Side-chain replacements in a nanobody designed against a PilZ domain-containing protein

The target is a PilZ domain-containing protein with the sequence: MVDQDRRGHGRTAMSAQVKVSHEVFGEFLFSTRDISDGGIFIVVEGESFDPAIGDTVEVQVQGLPVPAPVLEMQVVRKSNDGFGLQFADQ

The starting binder, a nanobody numbered sequentially along its chain, is: EVQLVESGGGLVQPGRSLTLSCAASGSDFSLYNVGWYRQAPGKQRELVAAIAIALPIYADSVKGRFTISRDNAKNSIYLQMNSLRPEDTALYYCARESDNDPFKYYWGQGTQVTVSS

Predicted starting complex, target first:
């Protein structure tokens, strides 16, 4: 979706990244979109990152002035350009 | 130029509640990471609560007791602090990320919260 690169222009492009760690695939830095209080969508292009629905990942929001806490999230949706994550049901 | 003004700090007894407010001028909060941070004497500044775009994030030590909220129409954020403890004593700062530099934030002057008998 190209409309996000035009809105609020300095903010979304610069600070909408998360570090995602998966037990099998390792650690990646992805851009996000469609963020809500229950979940995020991570944008995955050209990476060898293909978790299954139900997999747990650790997510750390980047760009805060102190280190963010590591969040435990679960893959709940796959699409051709990324994955939907929700907070793990613990 | 962004100016952030915190208010609502004070001296309270343990177990009580307090609401902090942060108003911004010359700035639009809705598109930025915004949040509350605190620093006790002799300690490093630490996260209390932040809204990363639309995702609220809390330090483990305040989860379930503190709630961050944002009112875009008033260009303000709030921190509701319930069940206050002496270890919550600190200078509380409001912060918003800068437009162009991920290592640069706008900070308020801080509002003191003291939790003591």
């Amino acid at each position: 979706m190209v409309d996000q690169d035009r809105r609020g222009h300095g903010r979304t492009a610069m600070s909408a990244q998360v570090k995602v760690s998966h037990e099998v695939f390792g650690e990646f830095l992805f851009s996000t979109r469609d963020i809500s209080d229950g979940g995020i969508f991570i944008v995955v292009e050209g990476e060898s990152f293909d978790p299954a629905i139900g997999d747990t990942v650790e997510v750390q929001v980047q760009g805060l002035p102190v280190p963010a806490p590591v969040l435990e999230m679960q893959v709940v949706r796959k699409s051709n350009d990324g994955f939907g994550l929700q907070f793990a049901d613990q | 130029e962004v100016q952030l003004v915190e208010s609502g700090g004070g001296l309270v007894q343990p177990g009580r509640s307090l609401t902090l407010s942060c108003a911004a001028s010359g700035s639009d909060f809705s598109l930025y990471n915004v949040g509350w941070y605190r620093q006790a004497p002799g300690k490093q500044r630490e996260l209390v609560a932040a809204i990363a775009i639309a995702l609220p994030i809390y330090a483990d030590s305040v989860k379930g007791r503190f709630t961050i909220s944002r009112d875009n129409a008033k260009n303000s954020i709030y921190l509701q602090m319930n069940s206050l403890r002496p270890e919550d004593t600190a200078l509380y700062y409001c912060a918003r990320e800068s437009d162009n530099d991920p290592f640069k934030y706008y900070w308020g002057q801080g509002t003191q919260v003291t939790v003591s008998s």

All structures and binding changes described here are computed predictions rather than measurements.

The first trial changes binder alanine 52 to valine in CDR2, and the variant is predicted to bind better than the starting nanobody. Both side chains rest against target Val61, but the branched valine probably fills this hydrophobic site more fully. Binder Ile53 also gains target Ser15, while binder Asn33 loses target Leu64. The variant becomes the parent sequence, on which subsequent replacements are made.

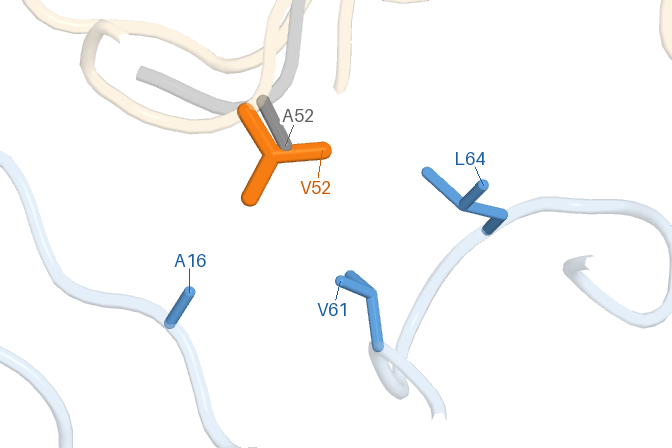
Alanine 52 to valine, with the old side chain gray, the new one orange, and target Ala16, Val61 and Leu64 blue. These views use one predicted model apiece and draw its polar contacts as dashes; the text follows the consensus of the predictions, so the two can differ.

In this binder, tyrosine 105 to phenylalanine in CDR3 leaves predicted binding about the same. Removing the hydroxyl costs a hydrogen bond to the backbone of target Gly63, but the ring still lies against Leu64 and Pro65, suggesting that the bond is dispensable. The parent sequence keeps tyrosine.

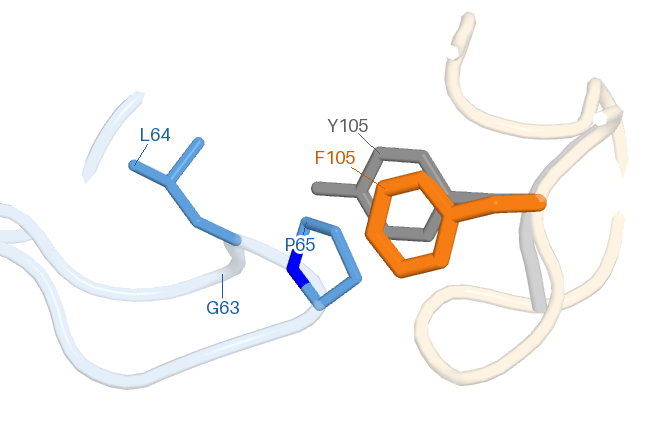
Tyrosine 105 to phenylalanine, beside target Gly63, Leu64 and Pro65.

Combining aspartate 99 to leucine, asparagine 100 to histidine and tyrosine 105 to leucine seems to diminish modelled affinity greatly. In the parent CDR3, Asp99 and Asn100 only graze target Arg6, with Asp99 also near target Arg11, whereas Tyr105 engages the target's Gly63 to Pro65 loop. The variant cannot be placed reliably on the target, so its contacts cannot apportion the loss, and it is discarded.

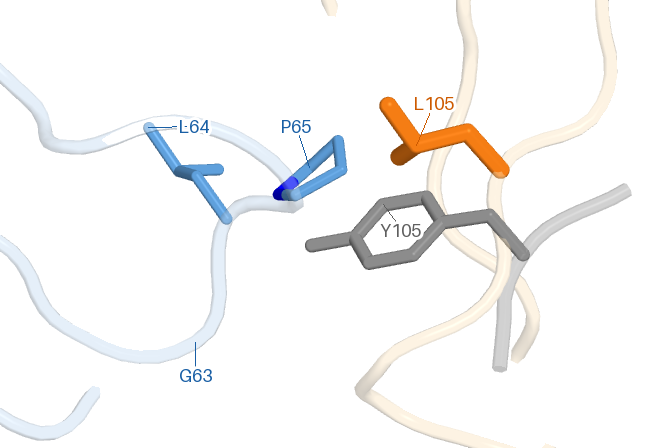
Tyrosine 105 to leucine, with target Gly63, Leu64 and Pro65.

Versus the parent sequence, tyrosine 32 to methionine in CDR1 is predicted to bind about equally well. The tyrosine leans on target Arg11, which methionine scarcely reaches, and binder Glu97 loses its salt bridge to the same arginine. These contacts apparently contribute little, and the replacement is not retained.

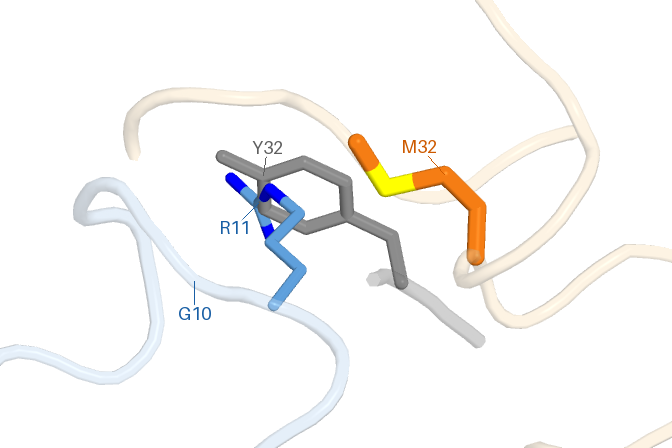
Tyrosine 32 to methionine, near target Gly10 and Arg11.

In the binder's CDR3, glutamate 97 to methionine with tyrosine 105 to valine reduces predicted binding. Methionine trades the salt bridge with target Arg11 for nonpolar contact with Leu64 and Pro65, while valine reaches only Pro65. Binder Leu31 and Tyr32 also leave target Arg11. The missing ring may be responsible, although neither replacement is isolated, and both are dropped.

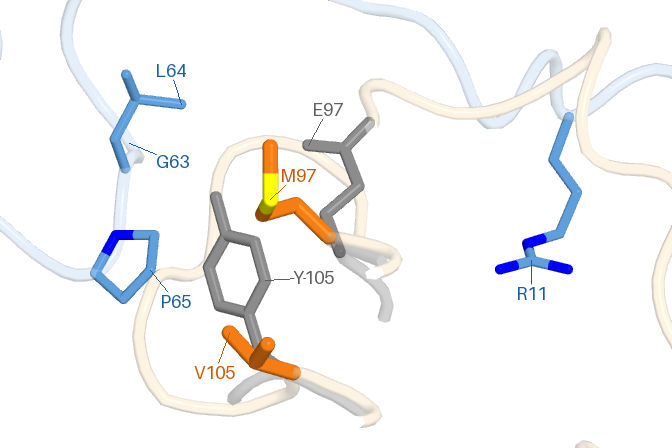
Glutamate 97 to methionine and tyrosine 105 to valine, with target Arg11, Leu64 and Pro65.

Changing serine 30 to tyrosine seems to leave computed affinity intact. This CDR1 serine merely brushes target Met14, and the larger tyrosine finds no lasting partner, as expected at the rim of an interface. Serine stays.

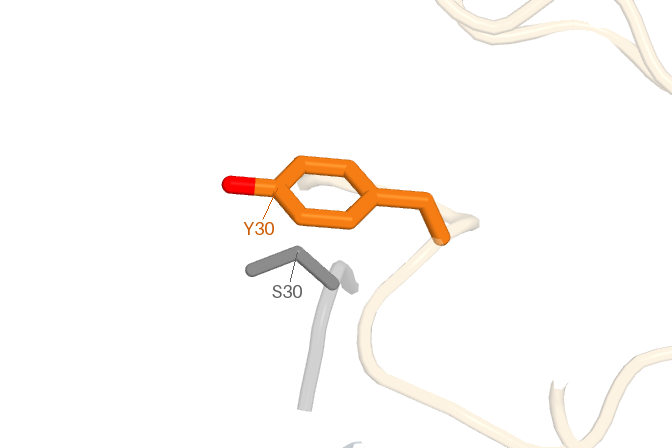
Serine 30 to tyrosine, with no target residue close enough to draw.

Compared with the parent sequence, leucine 31 to aspartate in CDR1 is expected to bind similarly. Leucine touches target Arg11 and Thr12; aspartate keeps only Arg11 and pairs with its positive charge. Binder Lys63 gains another salt bridge, to target Asp89, while binder Ile53 loses target Ser15. The charge pairs may barely repay the cost of shedding water, and leucine remains.

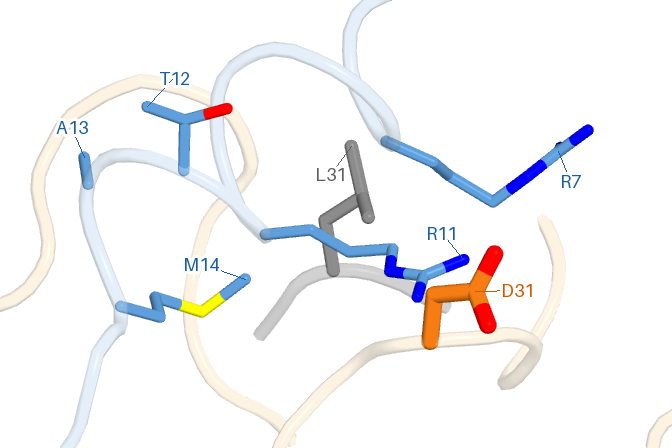
Leucine 31 to aspartate, near target Arg7, Arg11 and Thr12.

In this binder, leucine 31 to glycine with isoleucine 53 to glycine does not appreciably alter predicted binding. Binder position 31 releases target Arg11 and Thr12, and binder Tyr32 also loses Arg11. Position 53 gives up target Met14, Ser15 and Ala16, keeping only a trace of contact with Ile35. The contacts do not explain why so much lost packing is tolerated. The parent sequence stands.

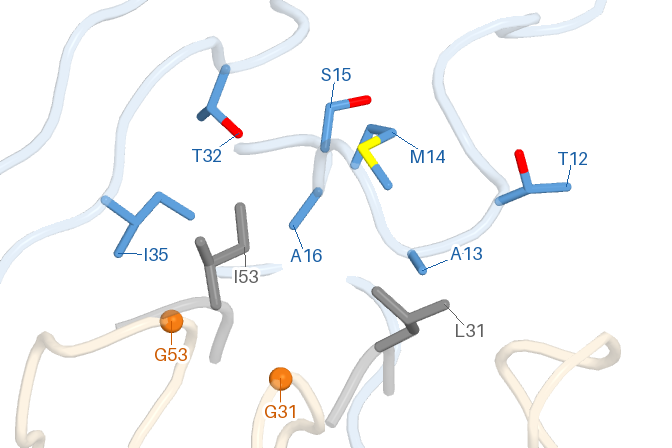
Leucine 31 and isoleucine 53 to glycine, with target Thr12, Met14, Ser15, Ala16 and Ile35.

Isoleucine 57 to leucine in CDR2 appears to enhance modelled affinity. Isoleucine meets target Leu71, whereas leucine, which branches farther from the backbone, spans both Leu71 and Val61. Binder Ala54 also gains a backbone hydrogen bond with target Ile35, and binder Leu55 reaches target Ser36. Because the two side chains are isomers, the benefit probably comes from shape. Leucine is carried forward.

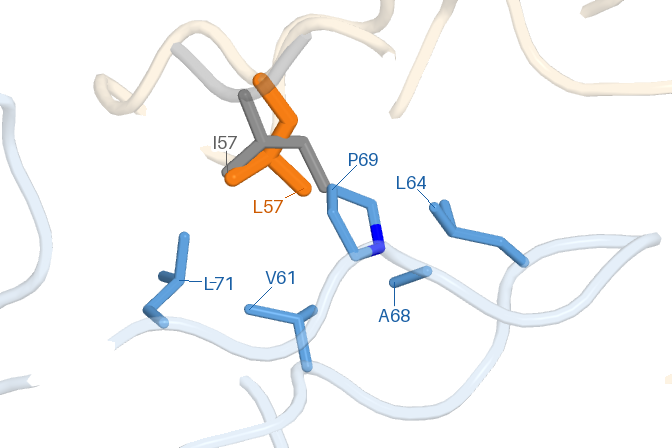
Isoleucine 57 to leucine, beside target Val61, Pro69 and Leu71.

Against the new parent sequence, a variant carrying alanine 50 to valine and isoleucine 53 to phenylalanine is predicted to bind worse. Valine presses closer to target Leu64, and phenylalanine keeps the partners of isoleucine. Binder Asn33 and Leu47 gain target Leu64 and Val66, respectively, but the backbone bond between binder Ala54 and target Ile35 disappears. The added bulk may unseat CDR2, and neither replacement is kept.

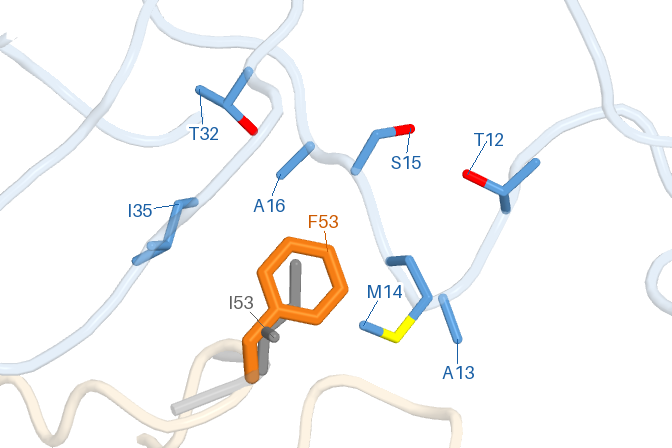
Isoleucine 53 to phenylalanine, among target Met14, Ser15, Ala16 and Ile35.

In this binder, tyrosine 32 to arginine, alanine 54 to histidine and phenylalanine 103 to tyrosine together boost predicted binding. The nanobody shifts, and its Tyr103 settles against target Gly63, where phenylalanine had no stable contact. Histidine preserves alanine's backbone bond to target Ile35 and its contact with Ser36, while position 32 exchanges a faint touch on target Gly8 for one on Ala13. No single replacement can be credited, and all three enter the parent sequence.

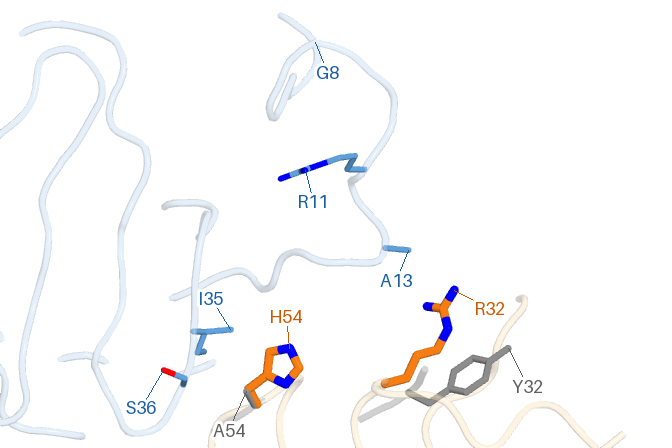
Alanine 54 to histidine and tyrosine 32 to arginine, with target Gly8, Ala13, Ile35 and Ser36.

Valine 52 to tyrosine, isoleucine 53 to leucine and tyrosine 103 to leucine jointly seem to diminish computed affinity sharply. Binder Tyr52 extends beyond target Val61 to Ala16, Ile35 and Leu64, and hydrogen bonds to the backbones of Gln17 and Gln62. However, the binder moves: its Leu53 holds only target Ile35, its Leu103 disengages, and its Leu57 loses target Val61. Tyrosine may be too large for position 52 despite its new contacts. The set is rejected.

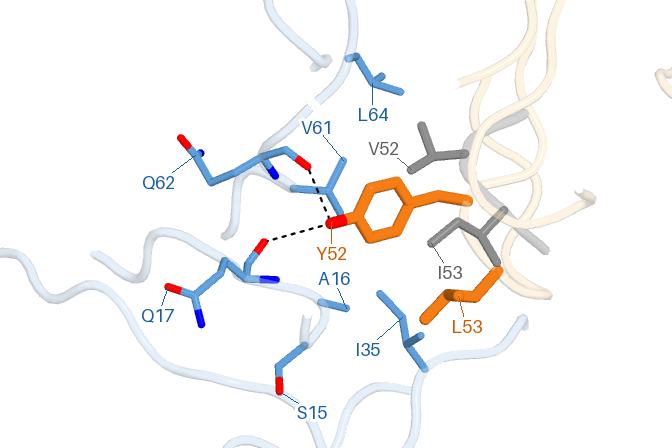
Valine 52 to tyrosine and isoleucine 53 to leucine, with target Gln17, Ile35, Val61 and Gln62.

Versus the parent sequence, tyrosine 105 to leucine alone is predicted to bind far worse. Tyrosine engages target Gly63, Leu64 and Pro65, whereas leucine yields no dependable arrangement of the complex. Since phenylalanine is tolerated, the site probably favors a flat aromatic ring, a common partner for proline. Tyrosine is retained.

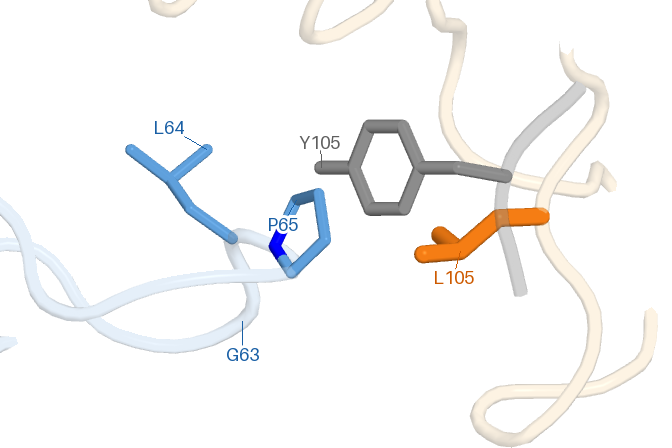
Tyrosine 105 to leucine, beside target Gly63, Leu64 and Pro65.

In the binder's CDR2, histidine 54 to glycine greatly reduces predicted binding. The backbone bond to target Ile35 and the contact with Ser36 both vanish, and binder Ile53 and Leu55 lose those same residues, respectively. Alanine supports the bond, so glycine's flexibility plausibly loosens the loop. Histidine stays.

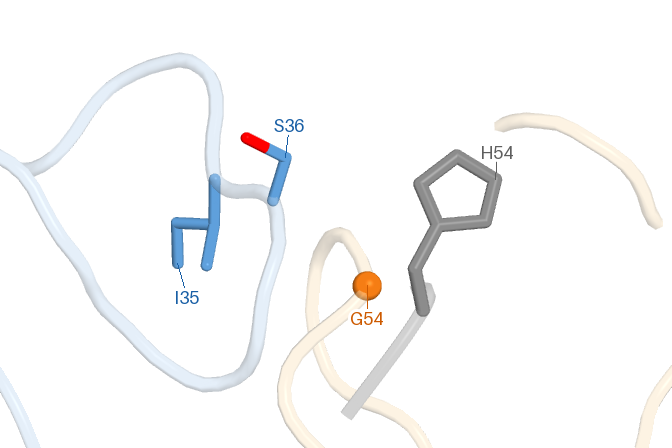
Histidine 54 to glycine, beside target Ile35 and Ser36.

Combining histidine 54 to glycine, tyrosine 103 to asparagine and tyrosine 105 to phenylalanine appears to lower modelled affinity severely. In a shifted pose, glycine again abandons target Ile35 and Ser36, asparagine misses target Gly63, and phenylalanine keeps target Leu64 and Pro65 without the hydrogen bond. Glycine alone causes a large loss and could account for this one. None is adopted.

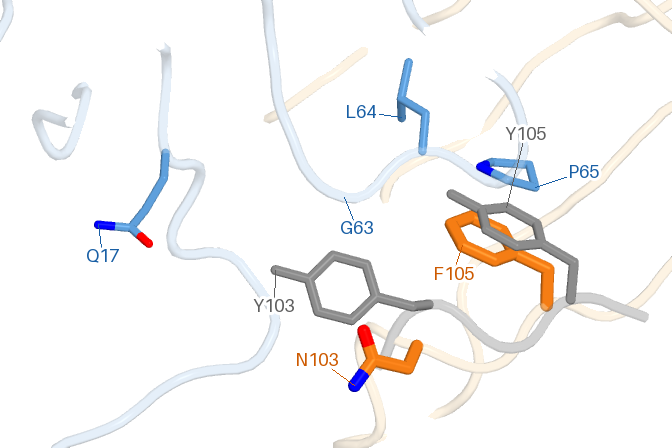
Tyrosine 103 to asparagine and tyrosine 105 to phenylalanine, with target Gly63, Leu64 and Pro65.

Relative to the parent sequence, proline 56 to lysine with tyrosine 105 to phenylalanine is predicted to bind better. Proline hardly meets target Asp37, whereas lysine hydrogen bonds to it through its backbone, and the backbone of binder His54 now bonds with that of Asp37. Phenylalanine loses the hydroxyl bond but covers target Gly63, Leu64 and Pro65. Its earlier neutrality suggests, without proving, that the gain comes from position 56, perhaps through the amide hydrogen that proline lacks. Both replacements are kept.

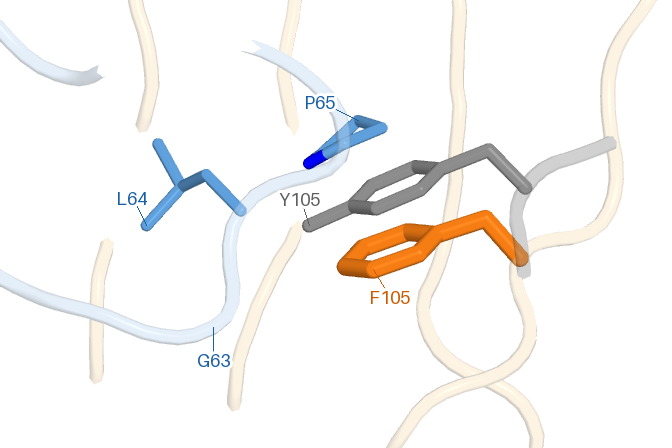
Tyrosine 105 to phenylalanine, against target Gly63, Leu64 and Pro65.

Valine 52 to threonine with histidine 54 to leucine seems to diminish predicted affinity greatly. Threonine still meets target Val61, but leucine leaves target Ser36 and Asp37 for Ala16, Thr32, Ile35 and Val61. As the binder moves, its Leu55 loses target Ile35 and Ser36, and its Arg32 loses a hydrogen bond to target Ser15. Leucine may draw the loop out of register, or polar threonine may suit its site poorly. Both are discarded.

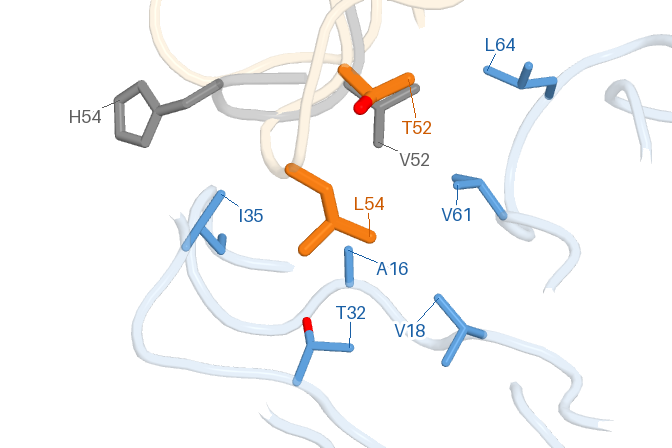
Valine 52 to threonine and histidine 54 to leucine, with the old binder laid onto the new pose, near target Ala16, Thr32, Ile35 and Val61.

The best design carries Arg32, Val52, His54, Lys56, Leu57, Tyr103 and Phe105, has a confidently modelled interface, and is predicted to bind far better than the starting nanobody. Its sequence is: EVQLVESGGGLVQPGRSLTLSCAASGSDFSLRNVGWYRQAPGKQRELVAAIVIHLKLYADSVKGRFTISRDNAKNSIYLQMNSLRPEDTALYYCARESDNDPYKFYWGQGTQVTVSS

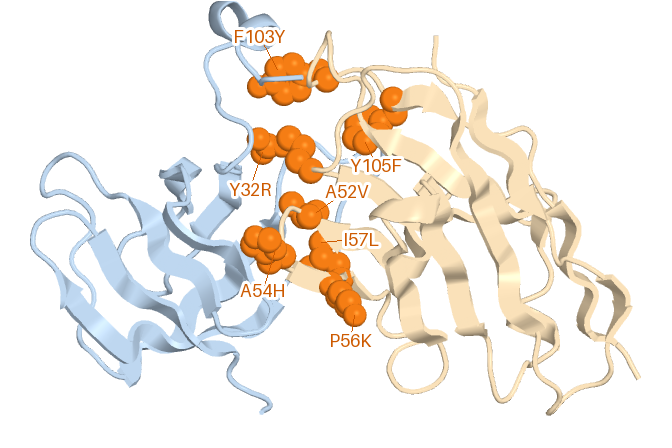
The final complex, with the target pale blue, the binder pale orange and side chains that differ from the start as orange spheres.

The predictions favor an interface carried by CDR2 and an aromatic ring at binder position 105. In CDR2, they prefer a compact hydrophobic valine at 52 against target Val61 and a leucine at 57 spanning target Val61 and Leu71. Between them, binder Leu55 contacts target Ile35, Ser36 and Phe87, while binder His54 and Lys56 offer backbone hydrogen bonds to target Asp37. Either tyrosine or phenylalanine at 105 covers target Leu64 and Pro65, with binder framework residues Tyr37 and Trp107 also meeting the proline. CDR1 positions 30 to 32 appear permissive, and a salt bridge to target Arg11 brings no evident gain. The predictions disfavor glycine at 54 and leucine at 105 most clearly. On the weaker evidence of combined replacements, they also argue against valine at 105, leucine at 54, threonine at 52 and further bulk at 50, 52 or 53.